# A nanobody against a response regulator receiver domain

The site on this receiver domain, from a response regulator of Flavisolibacter ginsengisoli, poses a mixed chemical problem. A short strand runs between helices, and acidic side chains sit close to aromatic ones. A binder has to cover greasy surface while leaving the neighboring charges and backbone groups with partners or access to water.

Target sequence: MNYLLQTIFEKEYRFVPVADVFQATHQLRINKQIGALIVDVDFQPQQSWELIQHIKSSRLFKIPVIVLATENNDSVKQKSYEFELDEIFFKPFNPVDLIAAIKNLTSETMLSNV

Starting nanobody: QVQLVESGGGLVQAGDSLTLSCAASGRTFSTKAMGWFRQHPGKEREFVASINLVRDKTYYADSVKGRFTISRDDVKNMVYLQMNSLKPEDTAVYYCAAARFSSNVIREDAYDYWGQGTQVTVSS

Co-folded model of the target and the binder:
């Protein structure tokens, strides 16, 4: 399942599930507090990479994209360069590390202004 | 592209201390983890120590905990491995590695850039 992260209260996050590009872009248009995209590329890989491509190529939405994956195979490595991914977490991973990466990629100013 | 050059290896006696250095150059601002791996003769390369640079969290293999310390100097783009109480079983080629991502920094396949290695030999 892929998620948009909504800032609820200073440094607290709400996960908004999105199933496809349409749901993701709809949420991004109506909710200006969304500050990141988390995509698990093991879940429906083709559709997940299409979502990443759409968001990373968008001139309307400039949010960090964090990828979850099991393997760092040649395909994942190539796409990480192609799309200039912001972060990749290889499963299994420490959730504390994921939270820290989210905080690093989202500015406190950006979180406060959304 | 990041280039890594290890230094500080050599021959020491059991019980001695040694500090390895890793100099990073190139697009170093894009790396989010640094680590040390080692390869014993005839064996696969194994994890030694690493640091997640996003939150300054360090990780150690059980065999080196309490004896080795990884540290960094962001101004100089240096990473260090301080090795205390060295044992003959620490004899290996030590490799510095860097990763673009901060996840799972104990896995060899998470690292994108590698140095050429430096030999550490601990005599009994």
């Amino acid at each position: 399942m892929n998620y948009l992260l909504q800032t609820i209260f200073e440094k607290e996050y709400r996960f908004v599930p999105v199933a496809d590009v349409f749901q993701a872009t709809h949420q991004l248009r109506i909710n200006k507090q969304i500050g990141a995209l988390i995509v698990d590329v093991d879940f429906q890989p083709q559709q997940s990479w299409e979502l990443i491509q759409h968001i990373k190529s968008s001139r309307l939405f400039k949010i960090p994209v964090i990828v979850l994956a099991t393997e760092n195979n040649d395909s994942v490595k190539q796409k990480s360069y192609e799309f200039e991914l912001d972060e990749i977490f290889f499963k299994p991973f420490n959730p504390v590390d994921l939270i820290a990466a989210i905080k690093n990629l989202t500015s406190e100013t950006m979180l406060s202004n959304v | 592209q990041v280039q890594l050059v290890e230094s500080g290896g050599g021959l020491v006696q059991a019980g001695d201390s040694l500090t390895l250095s890793c100099a990073a150059s190139g697009r170093t601002f894009s790396t989010k983890a640094m680590g040390w791996f080692r390869q014993h003769p005839g064996k696969e390369r194994e994890f030694v120590a690493s640091i997640n640079l996003v939150r300054d969290k360090t990780y150690y293999a059980d065999s080196v905990k309490g004896r080795f310390t990884i540290s960094r100097d962001d101004v100089k783009n240096m990473v260090y491995l301080q090795m205390n109480s060295l044992k003959p079983e620490d004899t290996a080629v030590y490799y510095c590695a860097a990763a673009r991502f901060s996840s799972n920094v104990i896995r060899e396949d998470a690292y994108d850039y590698w140095g050429q290695g430096t030999q550490v030999t601990v005599s009994s």

Residues are numbered sequentially along each chain, without an antibody numbering scheme. Every structure and every effect on binding described here is computed, and none is measured. Mutations are always in the binder, and each design is made from and compared with the template, the best design up to that point.

At the start, the binder's CDR3 follows the target strand from E87 to F90, while CDR2 meets the helix carrying D97, A100 and N104.

## CDR2 and CDR3 across the site

Design 1 combines R55G, Y59D and F101L, and predicted affinity is lower. In the template, R55 forms a salt bridge with target D97, Y59 hydrogen-bonds to the same aspartate, and F101 rests against target S80 and D86 through I88. The variant cannot be placed reliably. Removing D97's partners and bringing another acid nearby is plausibly costly, but the three effects cannot be separated.

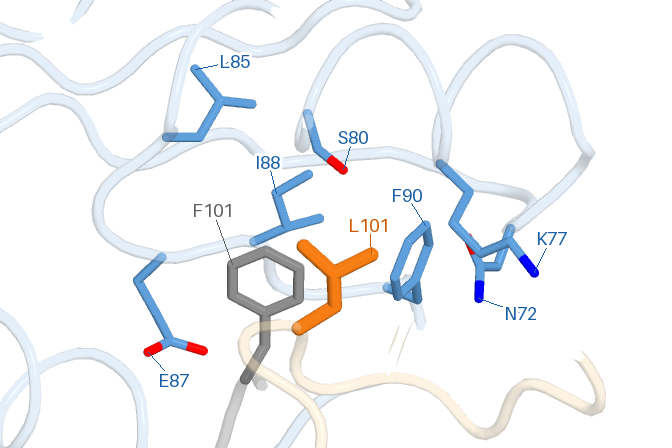
F101L near target S80, L85, E87 and I88, with the old side chain in gray, the new one in orange and target residues in blue. Throughout, dashed lines are the polar contacts of just the one model drawn; the discussion ignores those that don't recur across predictions.

Design 2 makes A110L, which is expected to enhance affinity. The alanine only grazes target N72, whereas leucine lies against both N72 and F90. Elsewhere, binder D112 gains a hydrogen bond to target Y81. The longer side chain probably helps by covering aromatic surface that a methyl group cannot reach. This design becomes the template.

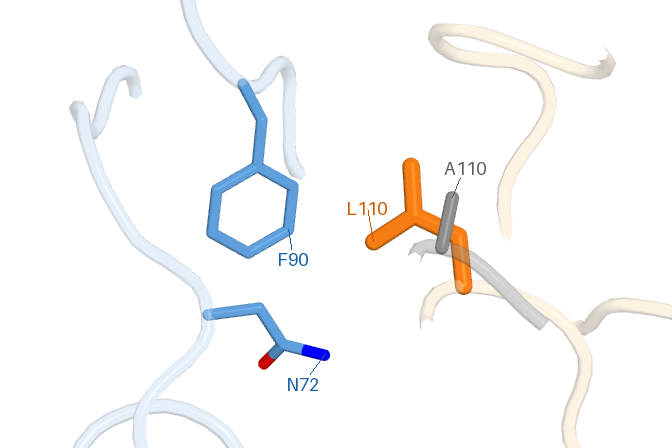
A110L with target N72 and F90.

Design 3 brings together R55Y, S103F and L110I and is strongly disfavored by the calculation. No dependable binding mode emerges. Tyrosine cannot reproduce R55's salt bridge to target D97, phenylalanine lacks the hydroxyl of S103, which bonds to the target backbone at I88 and F90, and isoleucine reshapes the contact with F90. Any of these could be responsible.

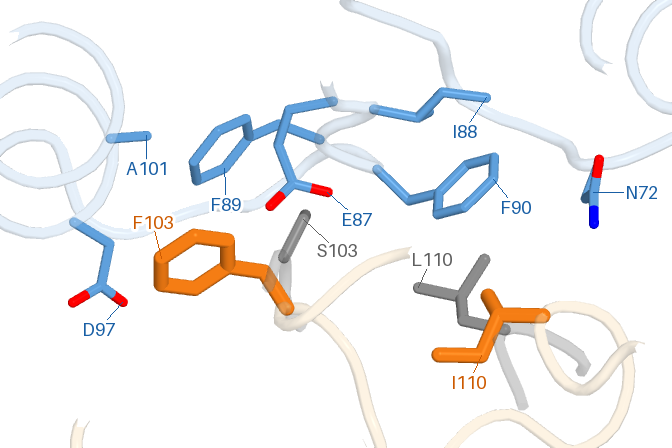
S103F and L110I with target N72, I88, F89 and F90.

## The strand and its neighboring helices

In design 4, S102N is expected to reduce affinity sharply. The serine hydrogen-bonds to target E87 through both its backbone and its side chain, and with asparagine the complex becomes uncertain. An amide can also donate hydrogen bonds, so the likely difficulty is its extra size and different geometry.

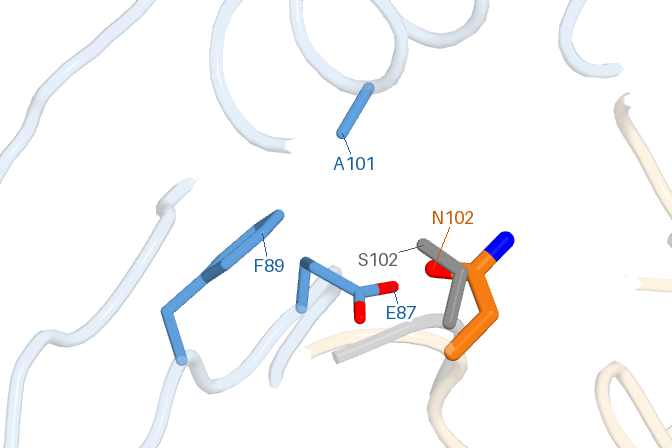
S102N with target E87, F89 and A101.

Design 5 carries N52Y, R55H and S103D, and predicted affinity is much lower. N52 had only brushed target D97, R55 had paired with its charge, and S103 had bonded to the strand backbone. The new complex is too uncertain to read. Histidine is mostly neutral, and aspartate would add charge near target E87, but neither explanation is tested alone.

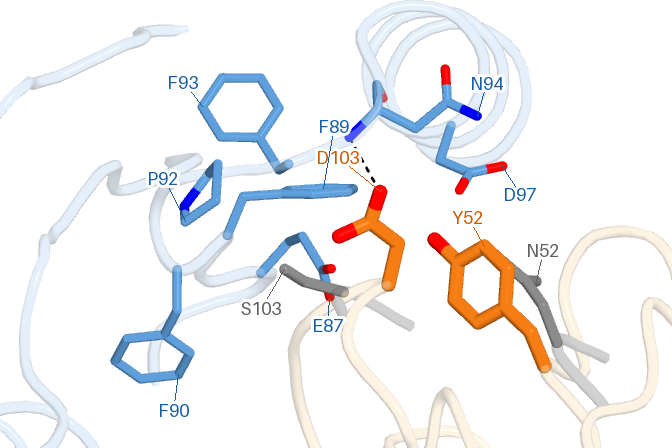
S103D and N52Y with target E87, F89, F90 and D97.

Design 6, S103G, is computed to be favorable. Serine's hydrogen bonds to the target backbone and its contact with F89 give way to a direct main-chain hydrogen bond between G103 and target I88. The hydroxyl thus appears dispensable, and glycine may let the loop settle against the strand more easily. The template now includes G103.

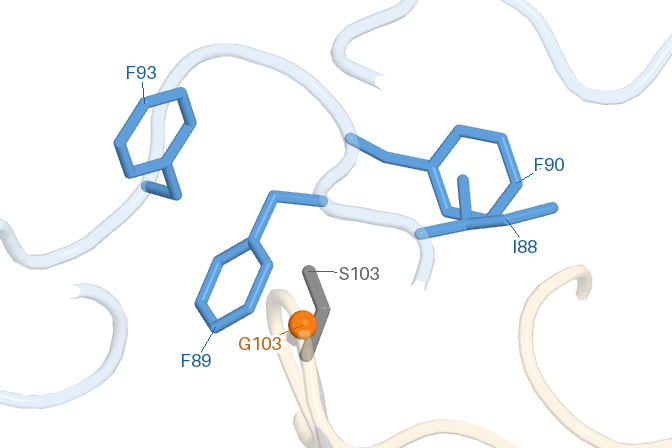
S103G with target I88, F89, F90 and F93.

For design 7, F101I, the calculation is strongly unfavorable. The phenyl ring had spread across target S80 and L85 through I88, and the isoleucine variant finds no convincing placement. In this template, a smaller, branched side chain may be unable to fill the same space.

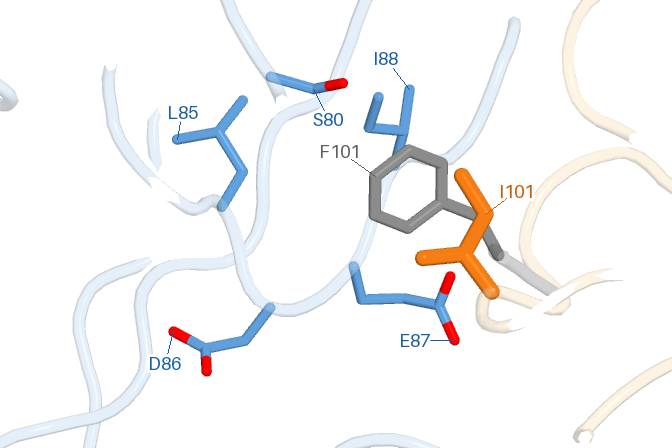
F101I with target S80, L85, D86, E87 and I88.

## The helix contacts on either side

Design 8 introduces N52T and is expected to reduce affinity. Asparagine makes only a marginal contact with target D97, and threonine makes no consistent one. However, the binder shifts: V54 leaves target A100, and R55 loses contact with V96 and D97. Position 52 may therefore matter through the shape it gives CDR2.

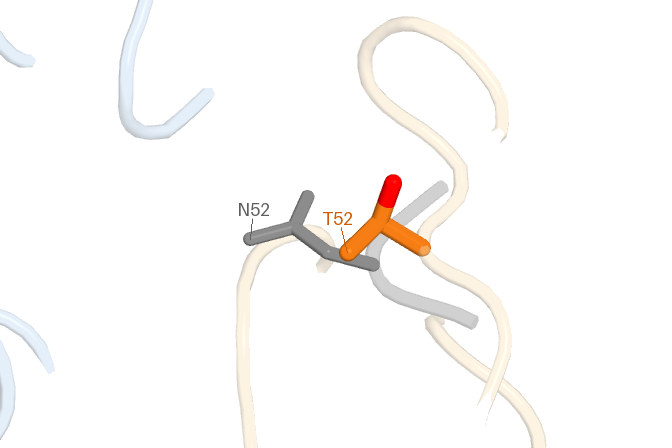
N52T, with the old binder laid onto the new pose and no target residue close enough to draw.

With Y59W in design 9, predicted affinity falls substantially. Tyrosine's hydrogen bond to target D97 disappears, and tryptophan finds no lasting partner. New hydrogen bonds from binder G103 to target E87 and from binder R107 to the backbone of target E71 do not compensate. The indole probably cannot put a donor where the phenol hydroxyl sat.

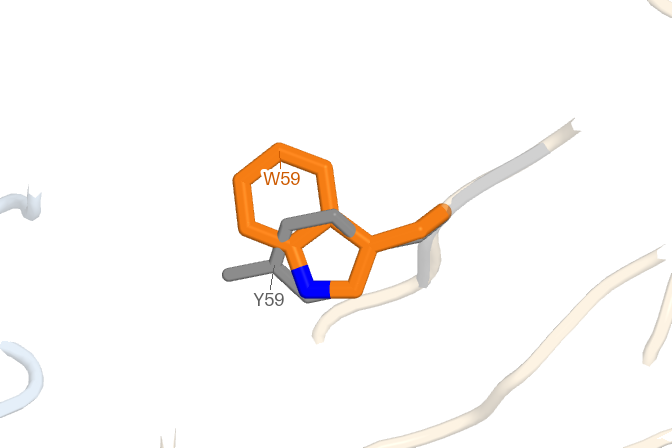
Y59W, with the old binder laid onto the new pose and no target residue within drawing range.

Design 10 tests R100L, which is computed to be highly unfavorable. Leucine still touches target Y81 but cannot keep arginine's hydrogen bond to S80. Across the interface, binder V54 and R55 also lose contacts with target A100, V96 and D97. In this arrangement, the arginine may help hold the whole binder in position.

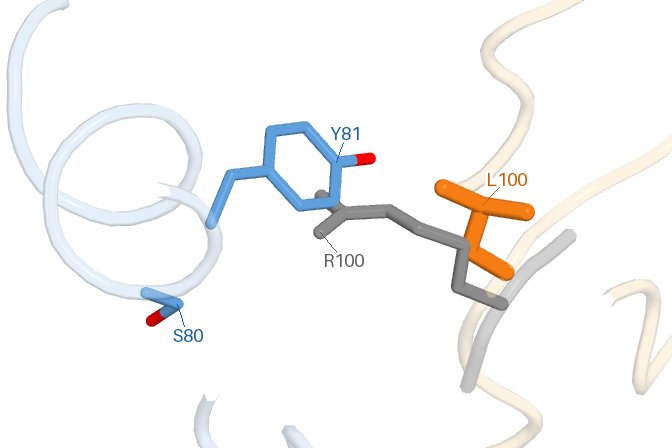
R100L with target S80 and Y81.

## Both ends of the CDR3 contact

Design 11 combines L53F, F101I and D109K and is favored by the calculation. Position 53 has no consistent target contact before or after. At 101, isoleucine keeps target L85 through I88 and trades S80 for Y81. D109 had met target N72, whereas K109 lies against E71 and F90, forms a salt bridge with D74 and hydrogen-bonds to K77 through its backbone.

The binder also moves. R55 now pairs with target E87 and reaches A101 and N104, while binder K32 loses its bond to the D86 backbone and V54 withdraws from A100 and N104. Lysine plausibly suits the acidic E71 and D74 patch, but no mutation can be credited individually. F101I was strongly disfavored alone, so its effect evidently depends on context. All three mutations enter the template.

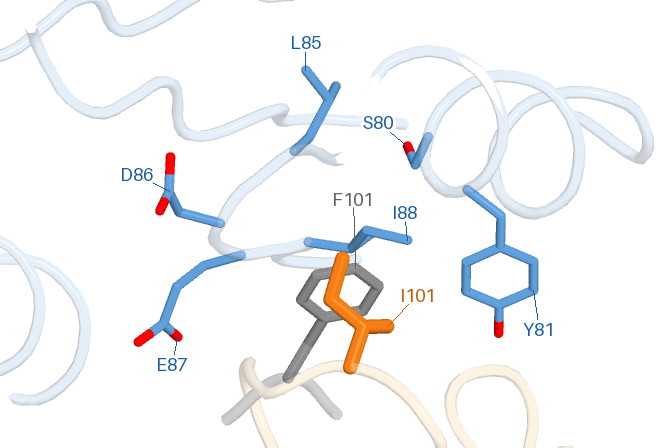
F101I with target S80, Y81 and L85 through I88.

## CDR2 and the surface around target Y81

Design 12, R55K, leaves predicted affinity about the same. Arginine's salt bridge to target E87 and close contacts with A100, A101 and N104 are replaced by light touches along that helix. Binder Y59 also loses target D97. The contacts do not explain why these losses cost so little, although the positive charge is conserved. The template keeps R55.

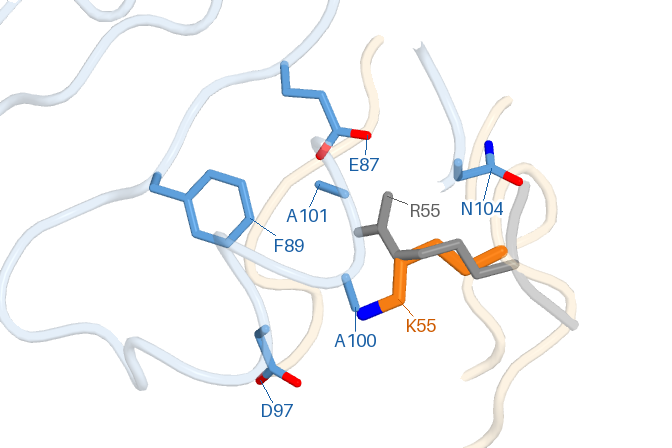
R55K with target E87, D97, A100, A101 and N104.

In design 13, V54N is strongly disfavored by the calculation. Valine only skims target N104, but asparagine ends up against Y81 as the binder repositions. R55 loses target A100, Y59 loses D97 and I101 loses D86. The polar substitution seems to unsettle the overall orientation more than any local contact.

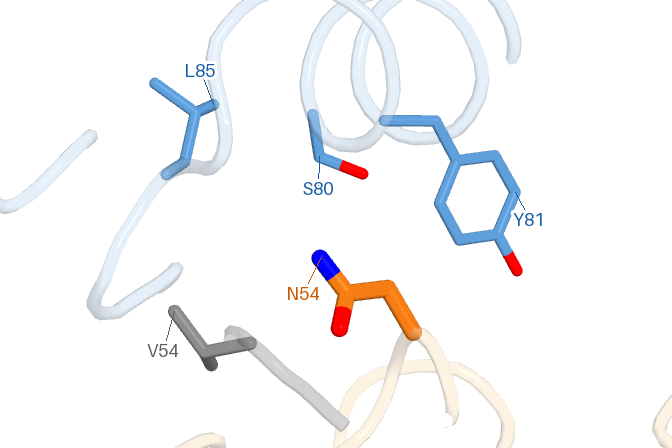
V54N with target S80, Y81 and L85, the old binder laid onto the new pose.

Design 14 makes R100F, with essentially no change in predicted affinity. Both side chains lie against target Y81. Arginine no longer bonds to S80 in this template, so a flat ring may serve equally well. Leucine fared much worse, but in the earlier arrangement, which limits the comparison. R100 stays.

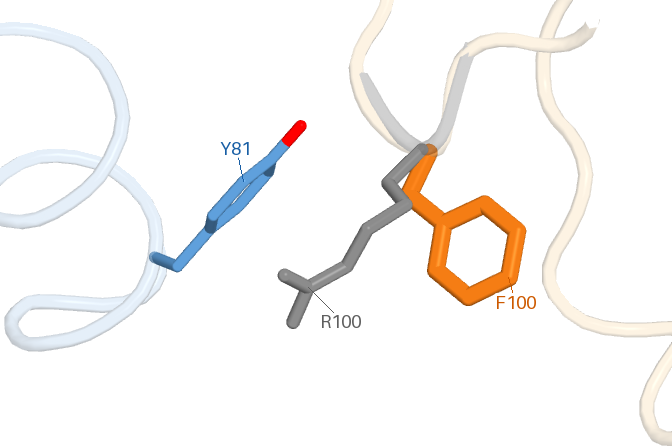
R100F with target Y81.

## CDR3 around target F90

Design 15, L110P, is expected to reduce affinity greatly. Proline still touches target F90, yet binder I101 moves off D86 and E87 toward F90, and R55 leaves A100. New contacts from binder N52 and R55 to target E87 do not make up the difference. Proline's constrained backbone probably distorts the loop.

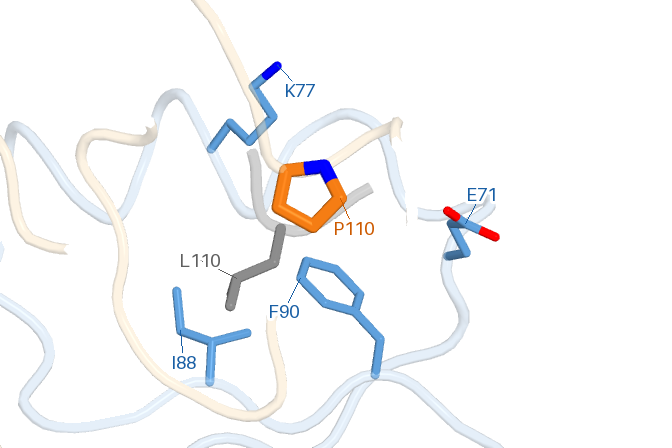
L110P with target E71, K77, I88 and F90.

In design 16, N104G is computed to be very unfavorable. The binder's asparagine makes a main-chain hydrogen bond with target I88, rests on F89 and bonds to the F90 backbone. Without it, no trustworthy complex is predicted. Unlike its neighbor at 103, this position seems to need a side chain to secure the loop to the strand.

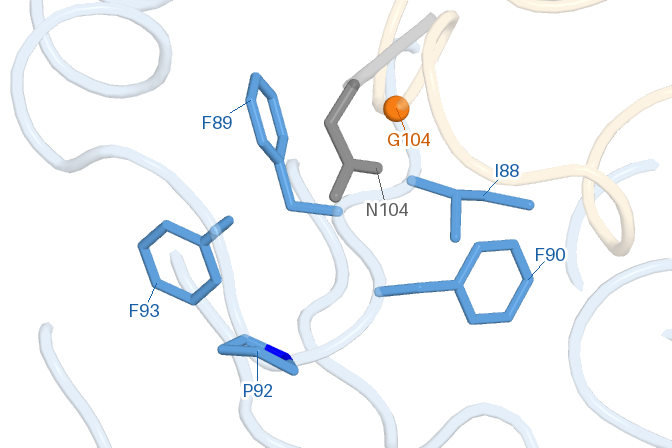
N104G with target I88, F89, F90 and P92, the variant laid onto the earlier design's pose.

Design 17 joins R107S, Y111H and D112N, and predicted affinity is far lower. R107's salt bridge to target E71 and bond to the P92 backbone are replaced by a serine contact with F90. Y111's backbone bond to target K77 fades to a slight touch with histidine. D112 had paired with K77 and hydrogen-bonded to Y81, whereas asparagine merely brushes Y81. Losing these polar links together is a plausible cause, though their individual shares are unknown.

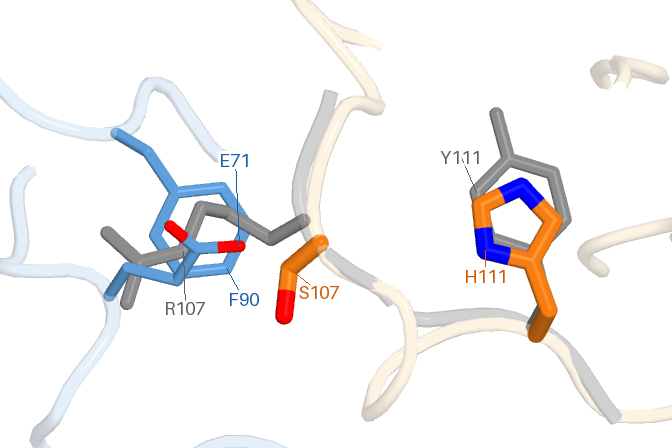
R107S and Y111H with target E71 and F90, the old binder laid onto the new pose.

For design 18, L110Y, the calculation predicts a large loss of affinity. Tyrosine keeps contact with target F90, but binder I101 gains K77 while losing D86 and E87, and R55 again leaves A100. The bulkier ring probably displaces the loop. As with proline, touching F90 is not enough.

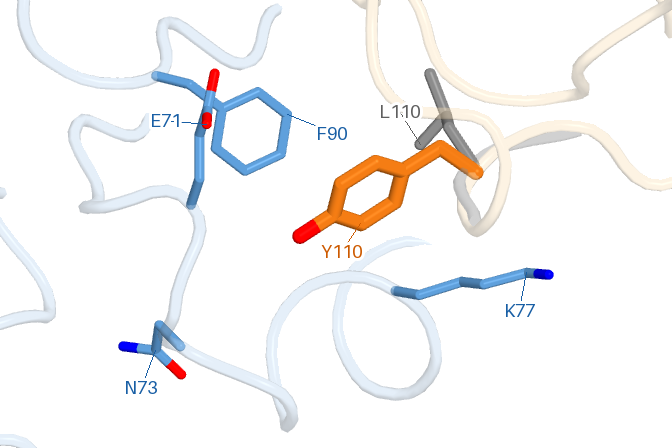
L110Y with target E71, N73, K77 and F90, the old binder laid onto the new pose.

## What the target asks of a binder

The best overall is design 11, which carries L53F, F101I, S103G, D109K and A110L. Its modelled interface is confident, and its predicted affinity is far higher than that of the starting nanobody.

Final sequence: QVQLVESGGGLVQAGDSLTLSCAASGRTFSTKAMGWFRQHPGKEREFVASINFVRDKTYYADSVKGRFTISRDDVKNMVYLQMNSLKPEDTAVYYCAAARISGNVIREKLYDYWGQGTQVTVSS

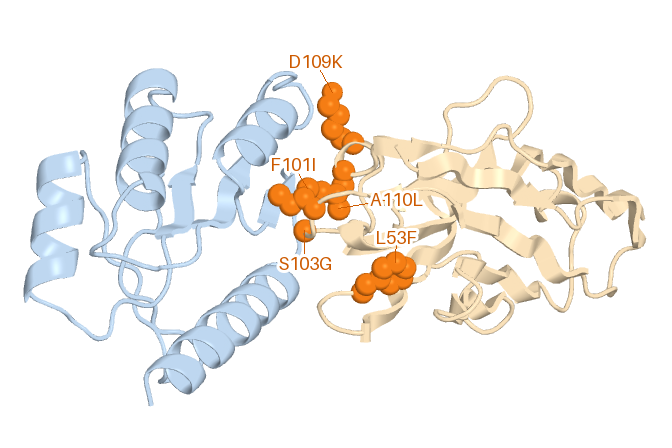
The whole final complex, with the target in pale blue, the binder in pale orange and side chains that differ from the start as orange spheres.

The predictions favor a CDR3 that lies closely along target E87 through F90, with serine at 102, glycine at 103 and asparagine at 104 supplying hydrogen bonds. Position 101 takes a hydrophobic side chain against target L85 through I88, although isoleucine is favored only in the company of L53F and D109K. At 110, leucine suits target F90 better than alanine, proline or tyrosine.

Around this center, the favored design matches charges: binder R107 to target E71, K109 to D74, D112 to K77 and R55 to E87. Lysine is tolerated at 55, and either arginine or phenylalanine at 100 can cover target Y81. Tyrosine is preferred to tryptophan at 59, where it reaches target D97.

The calculations argue against enlarging S102, removing the side chain of N104, or stripping the polar contacts at 107, 111 and 112 together. They also disfavor threonine at 52 and asparagine at 54, where residues that hardly touch the target still appear to influence how the whole binder sits.